Reading an antibody interface with a DUF1488 protein

The binder covers a face of the target built mostly from beta strands, where aromatic side chains lie among charged ones, bordered by a helix and loops. The target is a DUF1488 domain-containing protein from Burkholderiaceae, and the binder is an antibody Fv. All structures and binding outcomes here are computed predictions, not assay measurements.

Target sequence: MADTIEGIWVVHLDGHEAVKFGIKVDSVHHFCVVSKKVLHELSPSGGHKSDLVQEFEQHRELIYEKAAAAIRGGLRGEPLQLNAEVFAS

Starting design: VH: EVQLVQSGAEVKKPGESLKISCKGSGYTFTDSLIGWVRQMPGKGLEWMGLIDVHASNTEYSPSFQGQVTISADKSITTAYLQWSSLKASDTAMYYCARNDFFSPVFFPSWGQGTLVTVSS VL: DIVMTQTPLSSPVTLGQPASISCRSSQSLRFIDIKYLLSWLQQRPGQPPRLLIYEASKRYSGVPDRFSGSGAGTDFTLKISRVEAEDVGVYYCMQTRFLKLTFGGGTKVEIK

Predicted structure:
């Protein structure tokens, strides 16, 4: 696994938990956010739902691949929002 | 070079307010997590909380939730620790520490400390 | 919260001899890829804390190679292979795996 995702933190957005993280793509750092809802949609039944950082880490490679592809494809935002559509391919 | 310069020592009375500062240089301020650490006289380090400067989001240790306010001013690259009403038990050394959000290295940079003395 | 327990509380050491400091966490500090999010800090008398070790075993830039970290899961060790006069101070472990970061209680290293 490439070590290009750093700074993983739980944040609260509009009353809901999300994971804020950093990603480095083509030597550029980006702030990204993925919601608890999206992470749960990635998790198979029986994941550890009370530790959102662990759930994020279980999908670290997929999140990197999809986020990097989206960024190279022109995804914009500050922070970048990784919604379900980013993972739907 | 990363530098964190804290405001000078304070002597206060119980009930007074106080705001101490941690001014940074040598890095992108909005990439920072700025943490605050208390060290009571002769005691160990206590984590108070942090601010994620980019998000303007704060996280507090339970012991300090509601006791202090952590904030930042991006325009002058400065983080703050603030009390609305000091107690004698707030007498301690206070350190700020900085982490780059994108780095795996946790809190490599520390301020010189601000001594706060609260006495009647 | 995560409780970090250090032993010993005090470690008097003869110059040139090794020192070993233990840190135990109340929960595993493991990430999925066998990283352990534990740091070691040094605080010399009258000085702010200084980072020595991160991710259990990685020396921070400028830290002498006589300092080494090891451990896994809940049990971690800082070793100083040959204690020098400038190593006098208090050493803290700090977990960064979980929110609400926590420190160990500290271990004082002093020359006897």
């Amino acid at each position: 696994m490439a070590d290009t995702i750093e700074g993983i933190w739980v944040v609260h957005l509009d009353g809901h938990e999300a994971v804020k993280f950093g990603i480095k793509v083509d030597s550029v750092h980006h702030f990204c956010v993925v919601s608890k809802k999206v992470l749960h949609e990635l998790s198979p039944s029986g994941g550890h739902k009370s530790d959102l950082v662990q759930e994020f880490e279980q999908h670290r490679e997929l999140i990197y691949e999809k986020a990097a592809a989206a960024i190279r494809g022109g995804l914009r935002g500050e922070p970048l929002q990784l919604n379900a559509e980013v993972f739907a391919s | 070079e990363v530098q964190l310069v804290q405001s000078g020592a304070e002597v206060k009375k119980p009930g007074e307010s106080l705001k101490i500062s941690c001014k940074g240089s040598g890095y992108t301020f909005t990439d920072s997590l700025i943490g605050w650490v208390r060290q009571m006289p002769g005691k160990g380090l206590e984590w108070m909380g942090l601010i994620d400067v980019h998000a303007s989001n704060t996280e507090y240790s339970p012991s300090f939730q509601g006791q202090v306010t952590i904030s930042a001013d991006k325009s002058i690259t400065t983080a703050y620790l603030q009390w609305s009403s000091l107690k004698a038990s707030d007498t301690a050394m206070y350190y700020c520490a900085r982490n780059d959000f994108f780095s795996p290295v946790f809190f490599p940079s520390w301020g010189q400390g601000t001594l706060v003395t609260v006495s009647s | 919260d995560i409780v970090m327990t250090q032993t010993p509380l005090s470690s008097p050491v003869t110059l040139g001899q090794p020192a070993s400091i233990s840190c135990r966490s109340s929960q595993s500090l493991r990430f999925i890829d066998i990283k352990y999010l534990l740091s070691w800090l040094q605080q010399r008398p009258g000085q702010p804390p200084r980072l020595l070790i991160y991710e259990a075993s990685k020396r921070y830039s400028g830290v002498p190679d006589r300092f080494s970290g090891s451990g896994a899961g809940t049990d971690f060790t800082l070793k100083i292979s040959r204690v020098e006069a400038e190593d006098v101070g208090v050493y803290y472990c700090m977990q960064t795996r979980f929110l609400k970061l926590t420190f160990g209680g500290g271990t004082k290293v002093e020359i006897k």

HC and LC mark the binder's heavy and light chains, each numbered sequentially. Every round makes one edit to the parent, the best design so far.

Round 1. HC D31E lengthens an aspartate in CDR-H1 that only grazes target F31. The edit leaves predicted affinity about as it is, and the parent stays. Glutamate makes the same glancing contact, so the extra reach seems to find nothing useful.

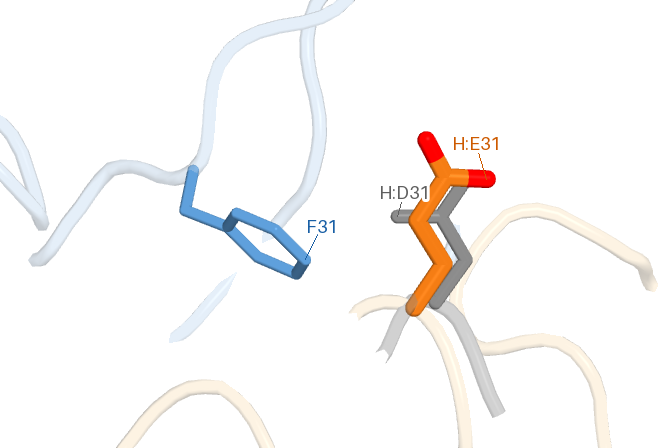
HC D31E beside target F31, with the old side chain in gray, the new one in orange and target residues in blue. These views use one predicted model apiece and draw its polar contacts as dashes; the text follows the consensus of the predictions, so the two can differ.

Round 2. HC H54S replaces a CDR-H2 histidine that rests against target F31, E78 and P79 and hydrogen-bonds to E78. The change is predicted to reduce affinity and is dropped. Serine cannot be placed reliably, but it is probably too short to supply both the packing and the hydrogen bond.

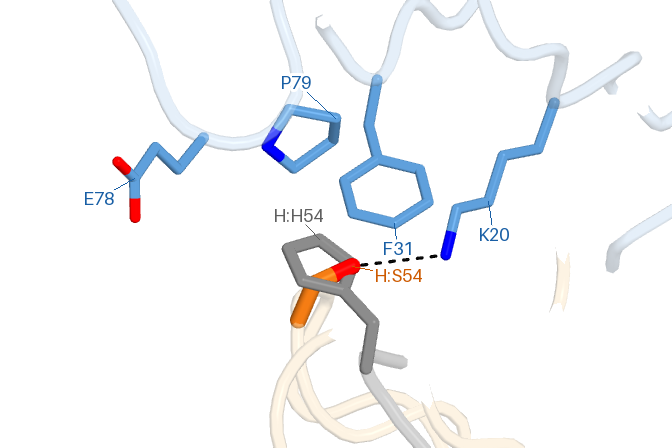
HC H54S with target K20, F31, E78 and P79.

Round 3. HC F101E puts an acid in place of a CDR-H3 phenylalanine nestled among target G7, W9, K20, F21 and F31. Predicted binding is far down against the parent. The new geometry is uncertain, though trading a ring for a charge beside aromatic residues is likely to be costly, even with a lysine nearby.

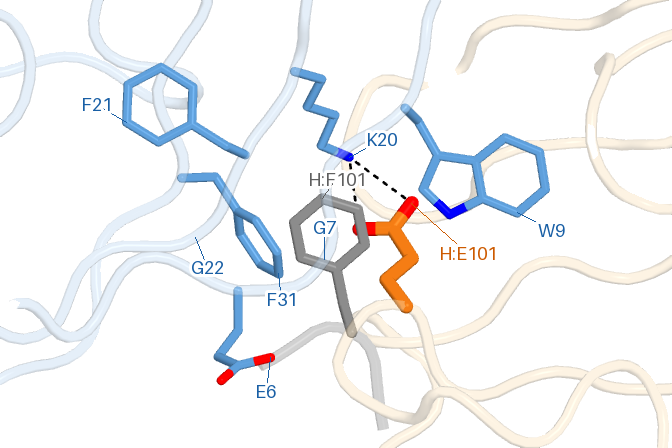
HC F101E with target G7, W9, K20, F21 and F31.

Round 4. HC F101V swaps the same ring, with its contacts around target W9 and F31, for a small branched hydrophobe. Computed affinity falls sharply, and the parent stands. No dependable pose emerges, but the result suggests that being nonpolar is not enough here.

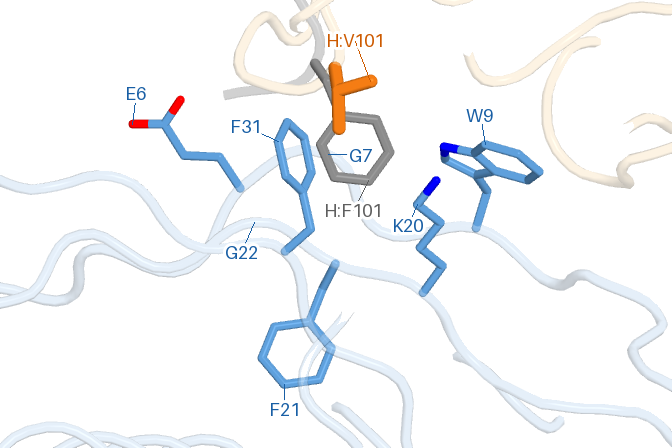
HC F101V among target W9, K20, F21 and F31.

Round 5. HC F101S places a small polar side chain where the ring meets that same strand patch. The edit weakens predicted affinity, though less than glutamate or valine does, and phenylalanine stays. Serine's placement is unresolved. Losing the ring plausibly underlies all three results, but the contacts do not explain serine's milder penalty.

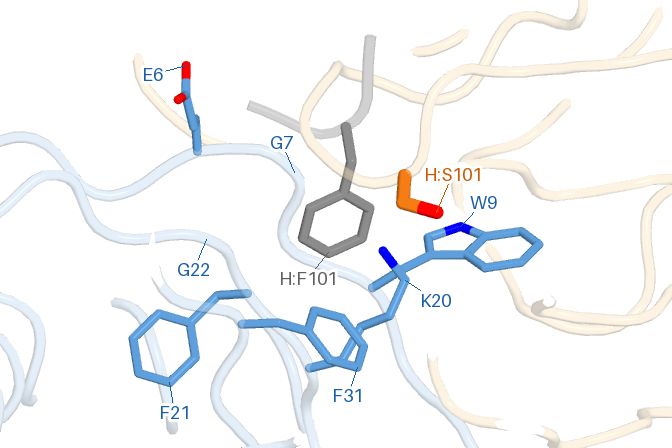
HC F101S near target W9, K20, F21 and F31.

Round 6. HC E59M removes the charge from a CDR-H2 position that brushes target V10 and H12. The change is modelled as roughly neutral for affinity and is not kept. Methionine only skims target V10, which suggests that neither side chain contributes much in this parent.

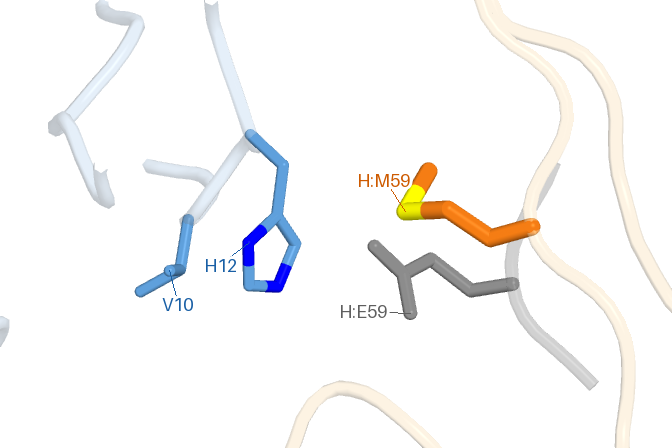
HC E59M with target V10 and H12.

Round 7. HC A55D adds a carboxylate to a CDR-H2 alanine in faint contact with target K20. Predicted binding is far up, and this variant becomes the parent. The aspartate forms a salt bridge with target K20, already the partner of HC D52 in the starting design. That added attraction probably outweighs the accompanying loss of packing between HC L50 and target W9.

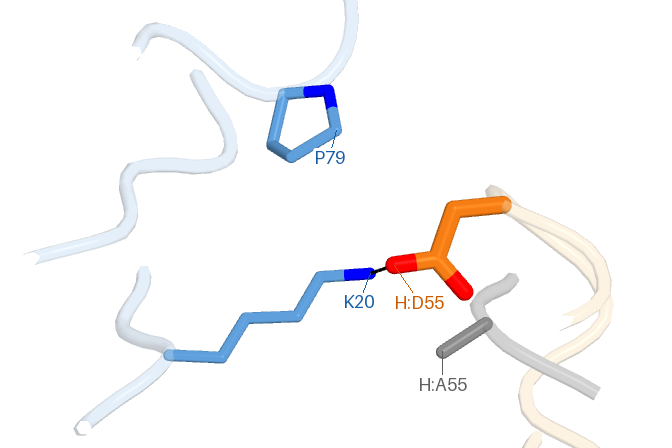
HC A55D with target K20 and P79.

Round 8. LC R97K exchanges one positive residue for another in CDR-L3, where arginine forms a salt bridge with target D51 and leans on target V53. Computed affinity goes down, so arginine stays. Lysine holds no lasting contact, perhaps because it lacks arginine's reach and broad guanidinium group. The heavy chain shifts too: HC P104 gains packing on target E6, while HC N57 loses target L13 and HC E59 loses its hydrogen bonds to target H12.

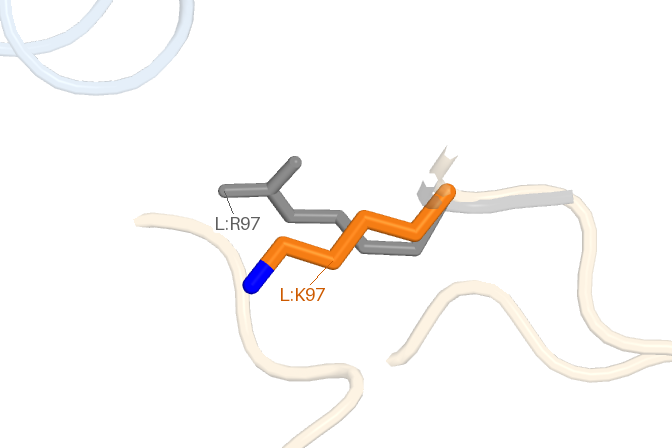
LC R97K, with the old binder laid onto the new pose and no target residue close enough to draw.

Round 9. LC L101V shortens a CDR-L3 leucine that has no persistent contact with the target. The edit improves predicted affinity and is carried forward. Valine also stays out of steady contact, and LC L99 loses its packing on target V10. These contacts do not explain the gain, although an indirect effect on loop shape is possible.

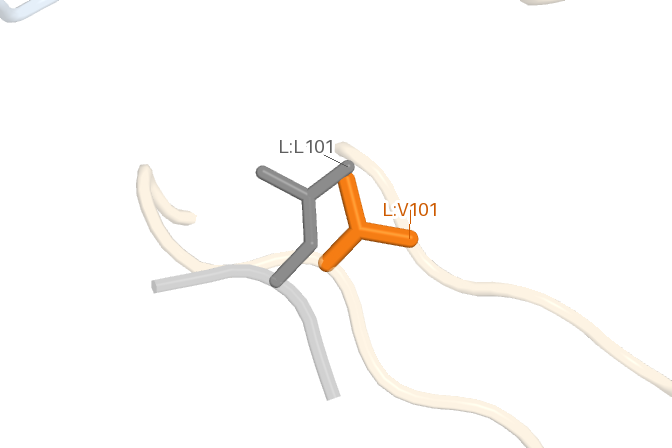
LC L101V, with no target residue near enough to be shown.

Round 10. LC L99I moves the branch point of a CDR-L3 leucine that lightly touches target V10, V11 and H12. The change is predicted to be about neutral for affinity, and the parent is retained. Isoleucine does settle against target V10, so a closer contact need not mean a better design.

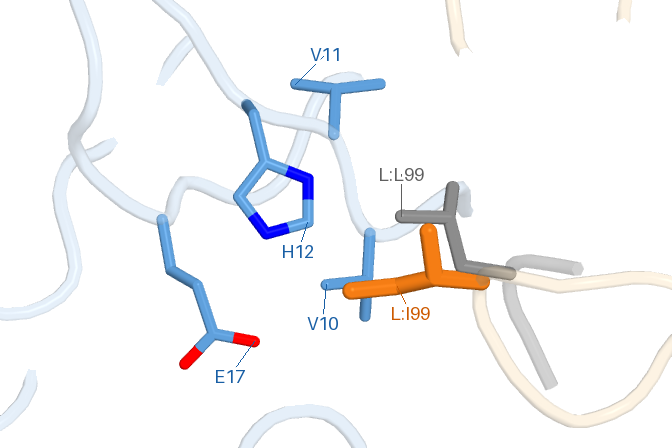
LC L99I with target V10, V11, H12 and E17.

Round 11. LC I32K introduces a positive charge in CDR-L1, where isoleucine lies against target I8 and E57. Modelled binding is down against the parent, and the edit is dropped. Lysine forms a salt bridge with target E6 but also approaches the positive target R60. Elsewhere, HC L50 gains contact with target W9 and HC F102 with target H30, while HC N57 loses target L13. Repulsion and lost local packing may cost more than the bridge returns.

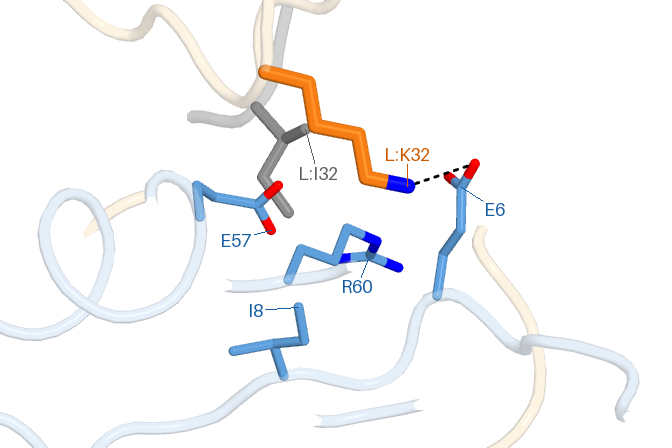
LC I32K with target E6, I8, E57 and R60.

Round 12. HC F102I replaces a CDR-H3 phenylalanine lying across target G22, H29 and F31. Computed affinity drops steeply, and the ring stays. Isoleucine has no trustworthy pose. A flat ring can lie close over a glycine, which has no side chain, and a branched aliphatic residue probably cannot copy that fit.

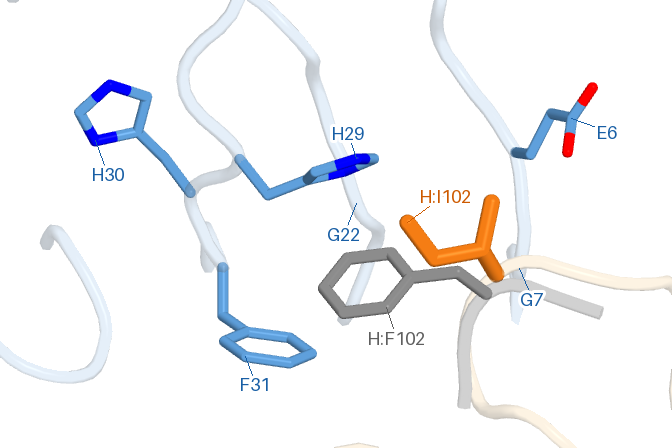
HC F102I with target G22, H29, H30 and F31.

Round 13. HC L33Y enlarges a CDR-H1 leucine that sits against target W9. The edit weakens predicted affinity and is set aside. Tyrosine still meets the same tryptophan, so the contacts offer no clear cause. Its bulk or its hydroxyl may be awkward to accommodate.

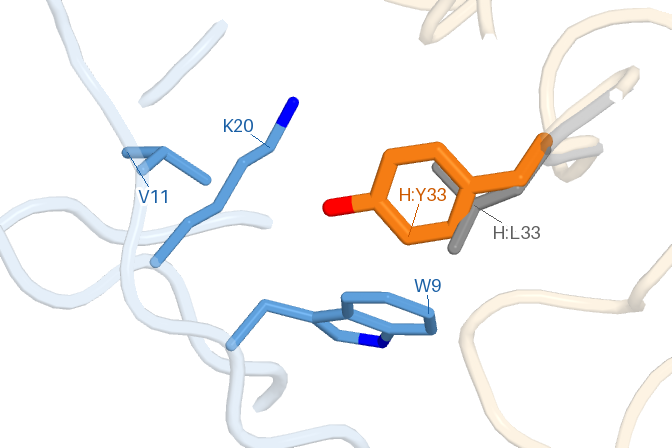
HC L33Y with target W9, V11 and K20.

Round 14. HC V105L extends a CDR-H3 valine that makes no consistent target contact. The change is predicted to enhance affinity and joins the parent. Leucine reaches target W9, and added nonpolar cover on that ring is the likely benefit. Nearby, HC D55 gains packing on target P79 and HC F102 on target H30. HC H54 gives up target P79 and a hydrogen bond to target K20, and HC F101 leaves target G7.

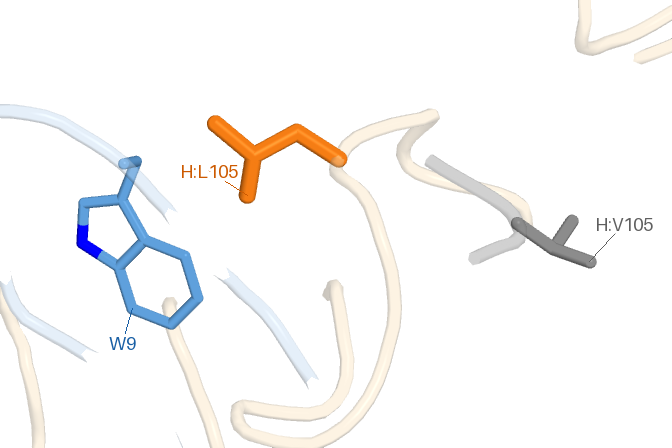
HC V105L beside target W9, with the old binder laid onto the new pose.

Round 15. LC I32Q substitutes a neutral amide for the isoleucine, which in this parent contacts target I8, V53 and E57. Predicted binding is far down, so isoleucine stays. Glutamine merely brushes target I8, E57 and R60, while HC D55 loses its packing on target P79 and HC E59 on target V11 and H12. Together with the lysine result, this points to a need for nonpolar packing despite the surrounding charges.

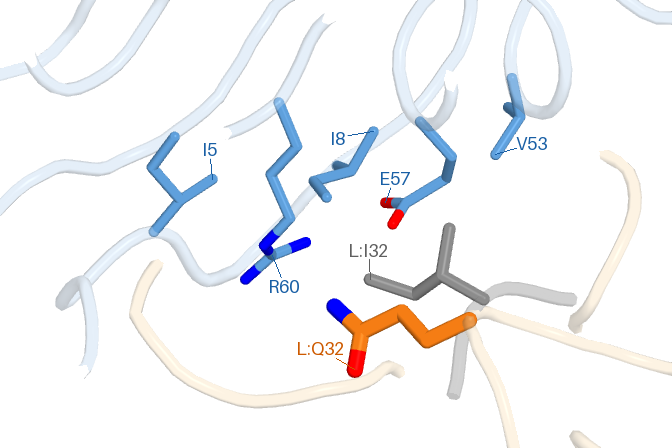
LC I32Q with target I8, V53, E57 and R60.

Round 16. HC F101Q puts an amide in place of the ring that now touches target W9, K20, F21, G22 and F31. Computed affinity is much lower, and the parent stands. Glutamine keeps only the contact with target F31, supporting the idea that phenylalanine spans this patch as none of its tested replacements can.

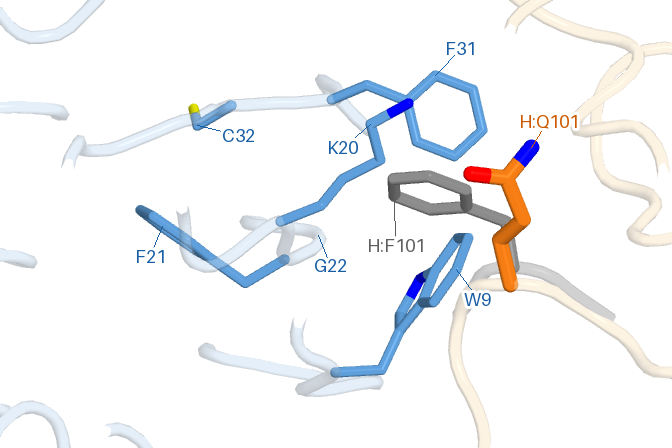
HC F101Q with target W9, K20, F21, G22 and F31.

The best design carries HC A55D, HC V105L and LC L101V. It is predicted to bind far better than the start, and its interface is modelled with confidence.

Final design: VH: EVQLVQSGAEVKKPGESLKISCKGSGYTFTDSLIGWVRQMPGKGLEWMGLIDVHDSNTEYSPSFQGQVTISADKSITTAYLQWSSLKASDTAMYYCARNDFFSPLFFPSWGQGTLVTVSS VL: DIVMTQTPLSSPVTLGQPASISCRSSQSLRFIDIKYLLSWLQQRPGQPPRLLIYEASKRYSGVPDRFSGSGAGTDFTLKISRVEAEDVGVYYCMQTRFLKVTFGGGTKVEIK

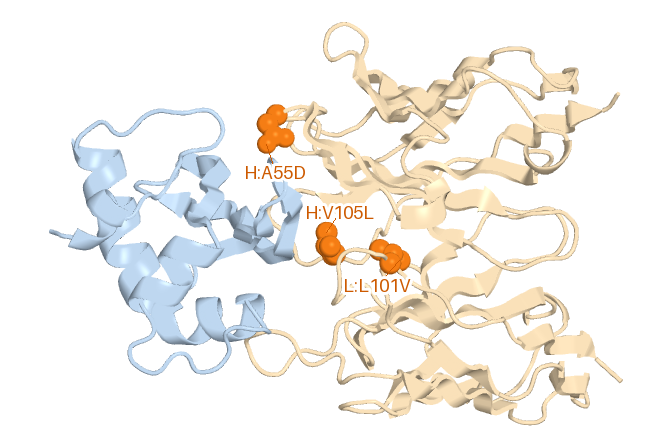
The whole final complex, with the target in pale blue, the binder in pale orange and side chains that differ from the start as orange spheres.

Against this target, the predictions favor a nonpolar center on the strand face. Phenylalanines at HC 101 and 102 cover the area around target G22 and F31, and leucines at HC 33 and 105 join HC F101 around target W9. Beside this center, they favor aspartate at HC 55, sharing target K20 with HC D52, and histidine at HC 54 for packing and a hydrogen bond to target E78.

Toward the helix, the predictions favor isoleucine at LC 32 against target I8, V53 and E57, and arginine at LC 97 to reach target D51. Valine is preferred to leucine at LC 101, for no reason the contacts reveal. The edits to avoid are those that remove either CDR-H3 ring discussed above, shrink HC H54, make LC I32 polar, put tyrosine at HC 33 or treat lysine as a stand-in for LC R97.